A binder for this site, on an immunity protein from Gammaproteobacteria, faces a mixed surface. Leucines and aromatic rings that suit nonpolar partners lie beside acidic side chains that are costly to bury without a hydrogen bond or a countercharge.

Target sequence: MIDFQTMFEKESVSDIVSFFAGSAKGIGYPQLDNFFVRYRFDVIGDGELLEVFDDLLKSGVVEWGEKMLVKKGPNWKEPQFVIEKKYGS

Starting nanobody (VHH): QVQLVESGGGVVQPGRSLRLSCAASGSFFIIFFSGWYRQAPGKQRELVASIYSDGSYTNYADSVKGRFTISRDNSKNTMYLQMNSLKPEDTAVYYCYAFIAYLDSSSPSGGSLYWGQGTQVTVSS

Modelled complex:
Amino acid sequence: MIDFQTMFEKESVSDIVSFFAGSAKGIGYPQLDNFFVRYRFDVIGDGELLEVFDDLLKSGVVEWGEKMLVKKGPNWKEPQFVIEKKYGS
Amino acid sequence: QVQLVESGGGVVQPGRSLRLSCAASGSFFIIFFSGWYRQAPGKQRELVASIYSDGSYTNYADSVKGRFTISRDNSKNTMYLQMNSLKPEDTAVYYCYAFIAYLDSSSPSGGSLYWGQGTQVTVSS
Repeated sequence: MIDFQTMFEKESVSDIVSFFAGSAKGIGYPQLDNFFVRYRFDVIGDGELLEVFDDLLKSGVVEWGEKMLVKKGPNWKEPQFVIEKKYGS
Repeated sequence: QVQLVESGGGVVQPGRSLRLSCAASGSFFIIFFSGWYRQAPGKQRELVASIYSDGSYTNYADSVKGRFTISRDNSKNTMYLQMNSLKPEDTAVYYCYAFIAYLDSSSPSGGSLYWGQGTQVTVSS
């Protein structure tokens, strides 16, 4: 089980979004939003998630799939904390 | 090119209501999700309310729950914020935003974040 509490507390919004986009099927934006509401509401409240996500789209790190699915973009790279296995395997 | 235009702001007495509108102009797009943020002088921008394109999920700041209602009219690409029982602490510039996706391949990004220009709401006797 991944320690989401610590991951959301310690890692950048950009890296967390990239982590979820990199899952086998990606993540629906409403589900991504709910994770931030639960674990790190401050970035929802001040609008940071919106602006970081827009930047990730524009830089090609993530892209839209069907409907509101967020998936790997052409410039996606595995976040450093995943490479280091910081929060599990 | 999408543009968001807010309207409905103004000066009202405490306890009164206002309805803000945010109209999205342009062609060949859909709005994935949208909402309102507000910013009072000297304070950080804060979420007021948000809504997804299918209306399945809405989120409200605790300070406005039960008083404000977000809604949208997809046929008009317009989002509304009904603000009831207004208080002096609701005084702020209200900004709508929308995350959109373009329906044609001429779009460079497949979707983008847009903000309105802001509309002033002042609650004062």

All structures and outcomes here are computed rather than measured, with each effect inferred by comparing predicted interfaces. Numbering is sequential along each chain, not by an antibody scheme. Each mutant is built on the template, the best design so far, which changes only when a mutant improves on it.

## F32L+F99R

The binder's F32, in CDR1, rests against target W64, K67 and M68, while F99, in CDR3, covers target L50, F53, D54, L57 and W64. After F32L+F99R, the binder is predicted to hold on more loosely than the template.

L32 loses target K67. R99 forms a salt bridge with target D54 and a hydrogen bond to the L50 backbone, but leaves L57. Placing a charge among nonpolar residues may cost more than these bonds return.

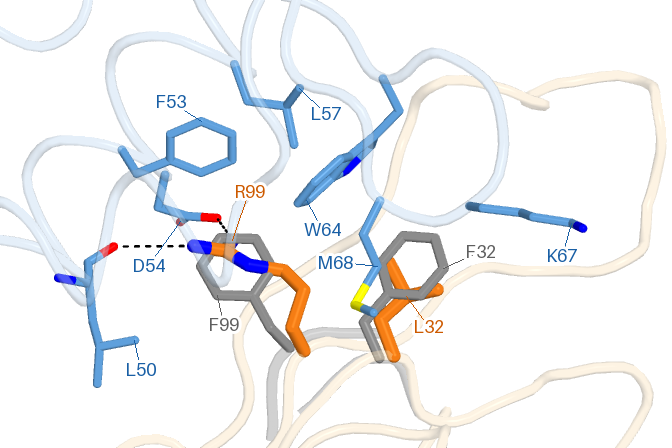
F32L+F99R, with old side chains in gray, new ones in orange, and target residues including D54, W64 and M68 in blue. The close-ups each come from a single predicted structure, whose polar contacts are dashed; the discussion ignores those that don't recur across predictions.

## F32H+Y52R

This mutant changes F32 along with CDR2's Y52, which touches target P30 and M68 and hydrogen-bonds to D33. The pair lowers predicted affinity relative to the template.

Target K67 and D33 lose these partners. Either more polar side chain may suit its nonpolar neighbors less well.

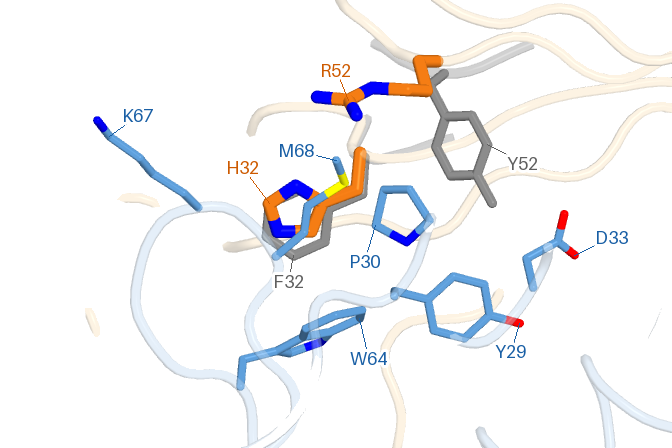
F32H+Y52R beside target P30, D33, W64 and M68.

## F33V+F99Q

The binder's F33, in CDR1, touches target Y29 and shares L50 and W64 with F99. With F33V+F99Q, the design is expected to rank far below the template.

No reliable binding arrangement emerges. Removing both rings plausibly leaves too little to cover the hydrophobic patch.

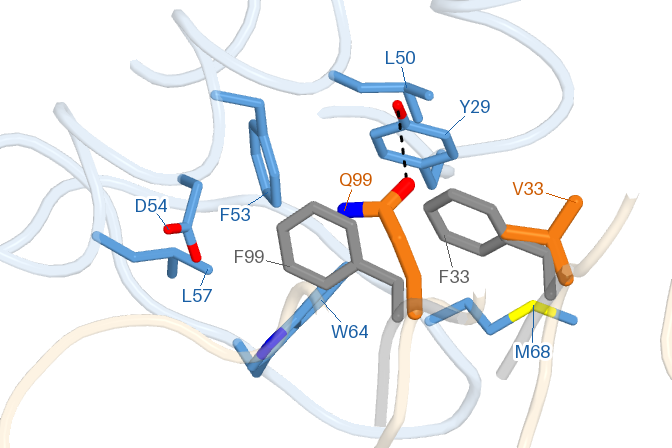
F33V+F99Q with target Y29, L50, F53 and W64.

## D104G+L113I

In CDR3, D104 has no lasting contact, whereas L113 lies against target L50, E51 and D54 and bonds to D54 through its backbone. Modelled binding by D104G+L113I trails the template's.

I113 loses that bond and target E51. Its branch near the backbone may fit awkwardly, though the glycine could also loosen the loop.

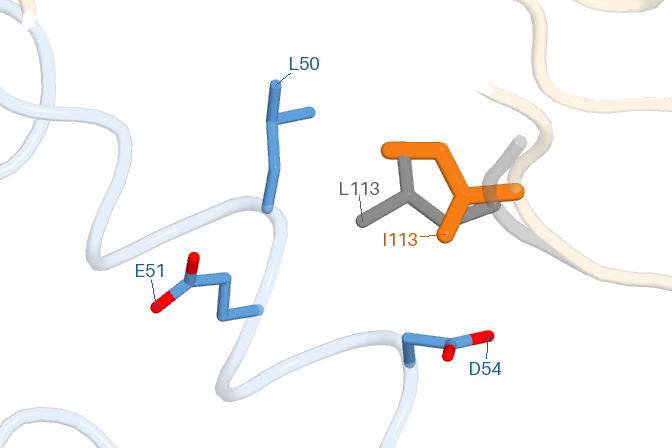
L113I beside target L50, E51 and D54.

## Y52H+F99D

Histidine replaces the tyrosine bonded to target D33, and aspartate replaces the ring over target F53 and D54. The predicted grip is far looser than the template's.

The binder cannot be placed with confidence. A likely liability is a carboxylate facing both nonpolar residues and the target's acidic D54.

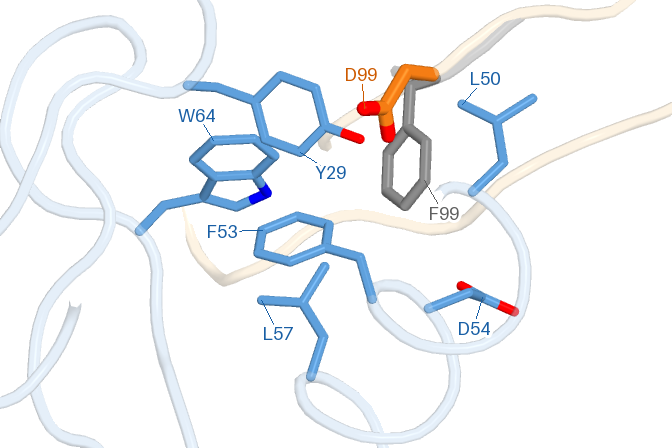
F99D, laid onto the template's pose, with target L50, F53, D54 and W64.

## F32Y+F33Y

Both CDR1 rings that touch target W64 gain a hydroxyl. With the template as baseline, this lowers computed affinity.

Y32 keeps only target M68, and Y33 only target Y29. The hydroxyls may shift the rings, leaving neither against the tryptophan.

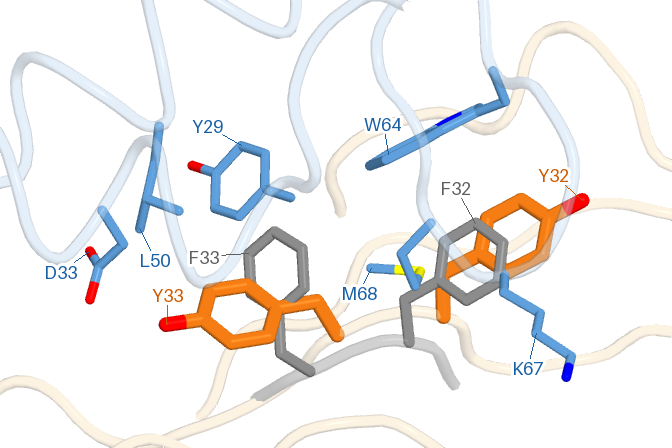
F32Y+F33Y near target Y29, L50, W64 and M68.

## G110W+L113R

Tryptophan replaces CDR3's G110, which grazes target W64, and arginine replaces the leucine against target L50, E51 and D54. The mutant is predicted to fall far below the template as a binder.

Its placement is uncertain. Either larger side chain could crowd the loop, despite the acids available to arginine.

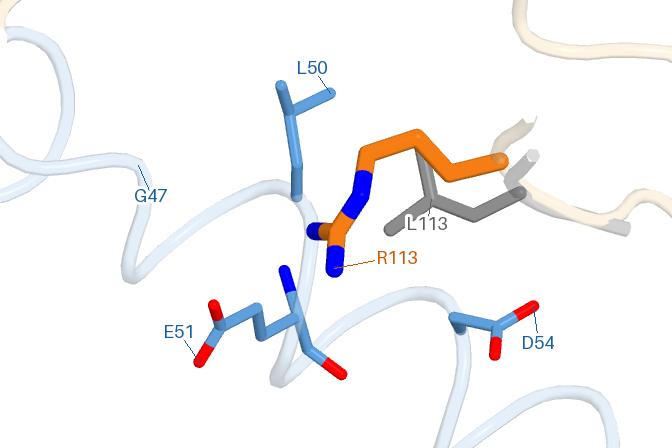
L113R with target L50, E51 and D54.

## F99M

A single substitution puts methionine in place of the ring that spans target L50, F53, D54, L57 and W64. Predicted binding surpasses the template's, and F99M is carried forward.

M99 touches just target F53 and W64, so added contact cannot explain the gain. A flexible, nonpolar chain may settle here with less strain than a rigid ring.

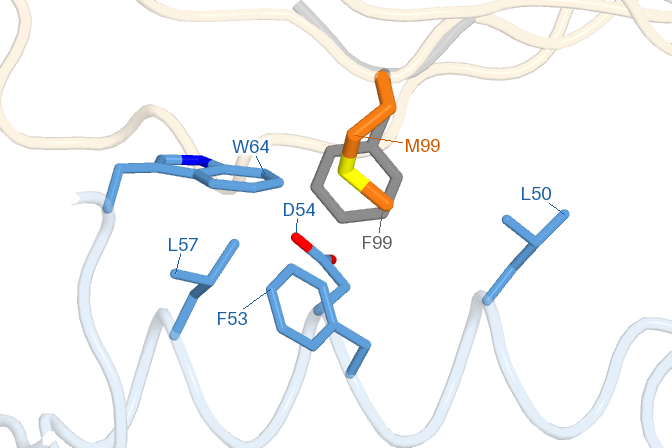
F99M among target L50, F53, D54, L57 and W64.

## Y52D+Y57E

In the new template, Y52 touches target Y29, P30 and M68 and bonds to D33, while CDR2's Y57 skims target D33 and N34. After Y52D+Y57E, the binder is expected to hold on far more loosely.

D52 retains only target P30, although E57 hydrogen-bonds to target N34. Lost ring packing and repulsion from target D33 are both plausible causes.

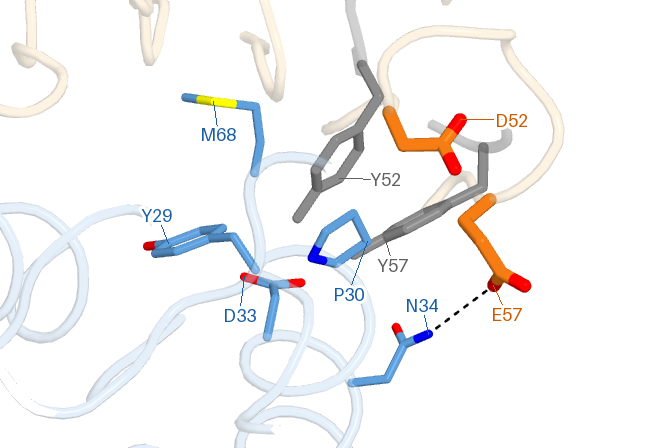
Y52D+Y57E near target P30, D33 and N34.

## D54E+Y97E

The binder's own D54, in CDR2, brushes target M68, and its Y97, in CDR3, leans on target L50. D54E+Y97E sharply lowers predicted affinity.

No dependable complex results. Glutamate at 97 is the likelier cause, since it would bring charge to a leucine flanked by acids.

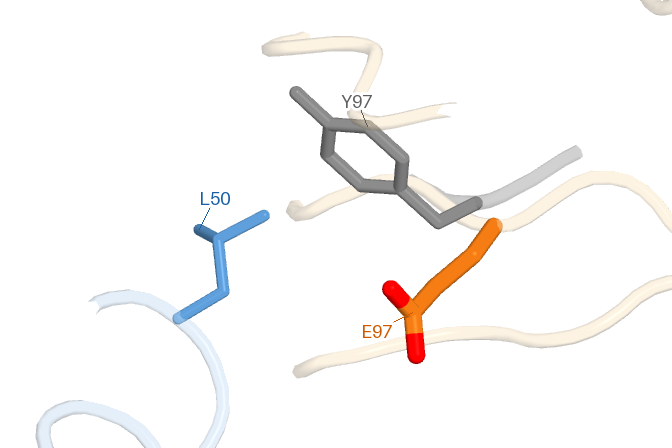
Y97E with target L50.

## Y97I

Here the tyrosine on target L50 alone is replaced, by a smaller, nonpolar residue. With Y97I, the binder is predicted to rank far below the template.

I97 still reaches target L50, but the binder's W115 no longer does, and CDR1 loses contacts with target Y29 and K67. The tyrosine may brace the surrounding interface in a way that hydrophobicity alone cannot.

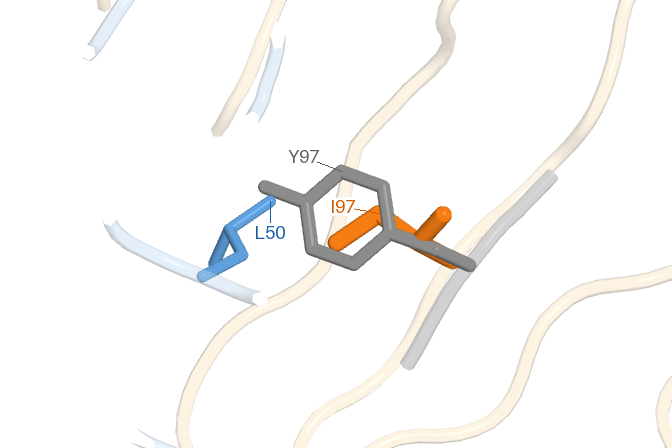
Y97I beside target L50.

## F32M+A101R

F32 sits against target W64, K67 and M68, while CDR3's A101 has no regular partner. Computed binding by F32M+A101R exceeds the template's, and both substitutions are kept.

M32 retains target W64 and M68. R101 lies against target W64 and hydrogen-bonds to the G65 backbone, and the binder's S112 bonds to target K58. Arginine's long stem and polar tip seem suited to this strand, though either substitution could drive the gain.

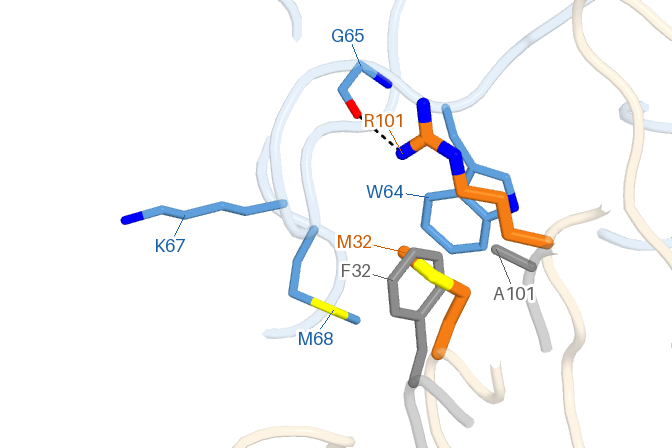
F32M+A101R near target W64, G65 and M68.

## I30S+S109G

CDR1's I30 makes no persistent contact, and CDR3's S109 only grazes target L57. After I30S+S109G, the binder is predicted to hold on more tightly, and this mutant becomes the template.

S30 remains unengaged, but G109 forms a backbone-to-backbone hydrogen bond with target W64. The binder's I100 backbone also bonds to W64, and its S112 to target D54. Glycine's flexibility may let the loop meet the strand, although I30S could contribute.

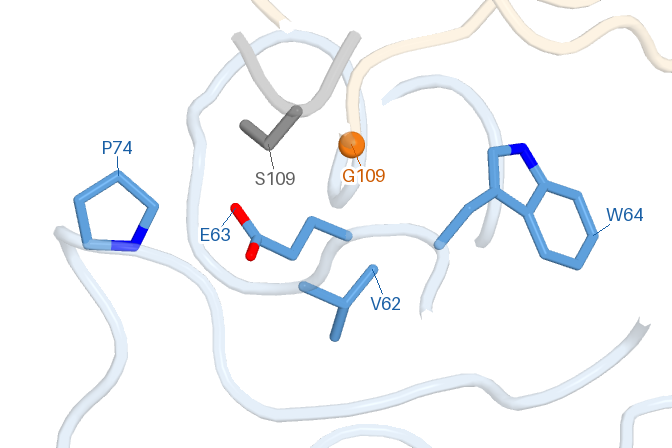
S109G beside target V62, E63 and W64.

## Y52F+G109D

Y52 now touches target P30 and M68 without bonding to D33, and G109 holds the target's W64 backbone. Y52F+G109D lowers modelled affinity from this baseline.

F52 adds packing against target Y29 and D33, but binder positions 100 and 109 lose their bonds to target W64. Aspartate probably disfavors the loop shape that glycine allows.

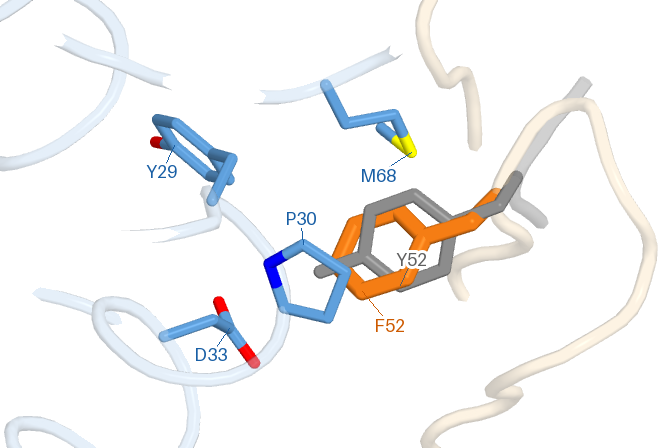
Y52F among target Y29, P30, D33 and M68.

## F33L+Y52F

Y52F is now paired with leucine in place of F33, which touches target Y29, L50 and W64. The mutant is expected to rank alongside the template, which stays unchanged.

L33 keeps only target Y29, while F52 gains target D33 and M99 gains target D54. The losses and gains may cancel.

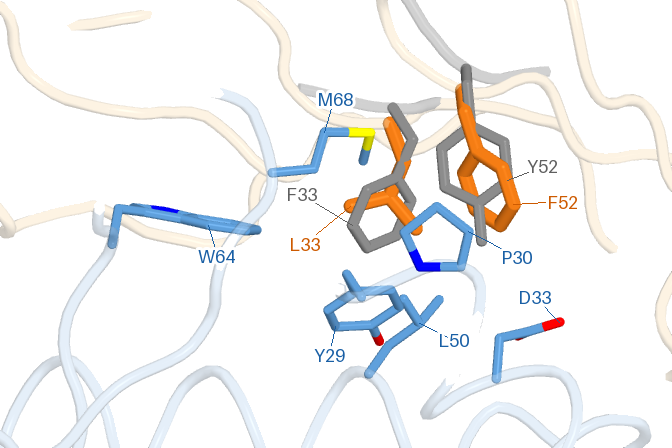
F33L+Y52F near target Y29, D33, L50 and W64.

## S112Y+L113Y

The binder's S112 and L113 both hydrogen-bond to target D54, and the leucine also lies against target L50 and E51. Predicted binding by S112Y+L113Y falls far behind the template's.

No trustworthy pose is found. Adjacent tyrosines may be too bulky where CDR3 meets the helix.

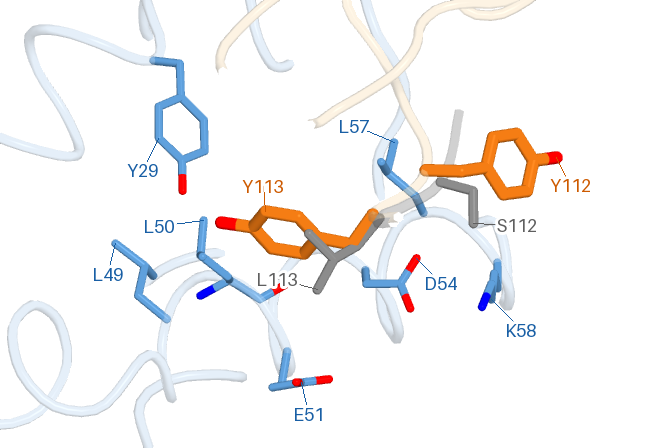
S112Y+L113Y, laid onto the template's pose, with target L50, E51, D54 and K58.

## What this target wants

The best design carries I30S+F32M+F99M+A101R+S109G. It is predicted to bind far better than the starting nanobody, with a confidently modelled interface.

Final sequence: QVQLVESGGGVVQPGRSLRLSCAASGSFFSIMFSGWYRQAPGKQRELVASIYSDGSYTNYADSVKGRFTISRDNSKNTMYLQMNSLKPEDTAVYYCYAMIRYLDSSSPGGGSLYWGQGTQVTVSS

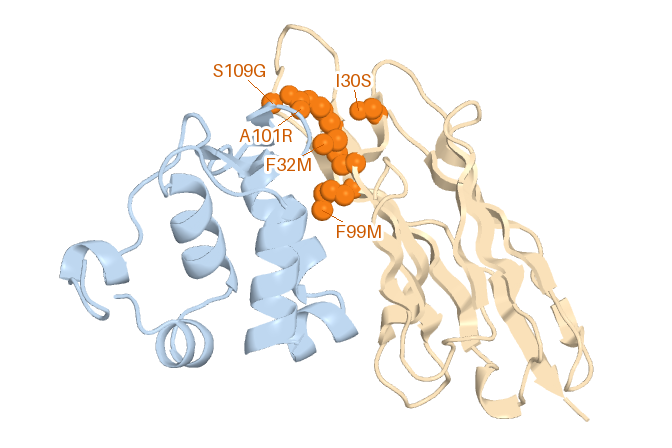
The final complex, with the target in pale blue, the binder in pale orange and side chains that differ from the start as orange spheres.

The predictions favor nonpolar cover for target L50, F53 and W64. On the binder, that means methionine at 99, tyrosine at 97, leucine at 113 and hydrophobic residues at 32 and 33. An uncharged aromatic ring at 52 suits target P30 and M68.

Around this patch, they favor hydrogen bonds to the target's W64 and G65, seen with arginine at 101 and glycine at 109, though neither was tested alone. The binder's S112 and L113 backbone satisfy target D54. Framework residues Y37, R45, L47 and W115, never varied, engage the target from I44 to E51.

The less favored mutants carry acids at binder positions 52, 97, 99 or 109, other polar residues at 99, a smaller side chain at 97, or extra bulk at 110, 112 and 113. Most of these warnings come from paired substitutions, so they apply most firmly to the combinations tried.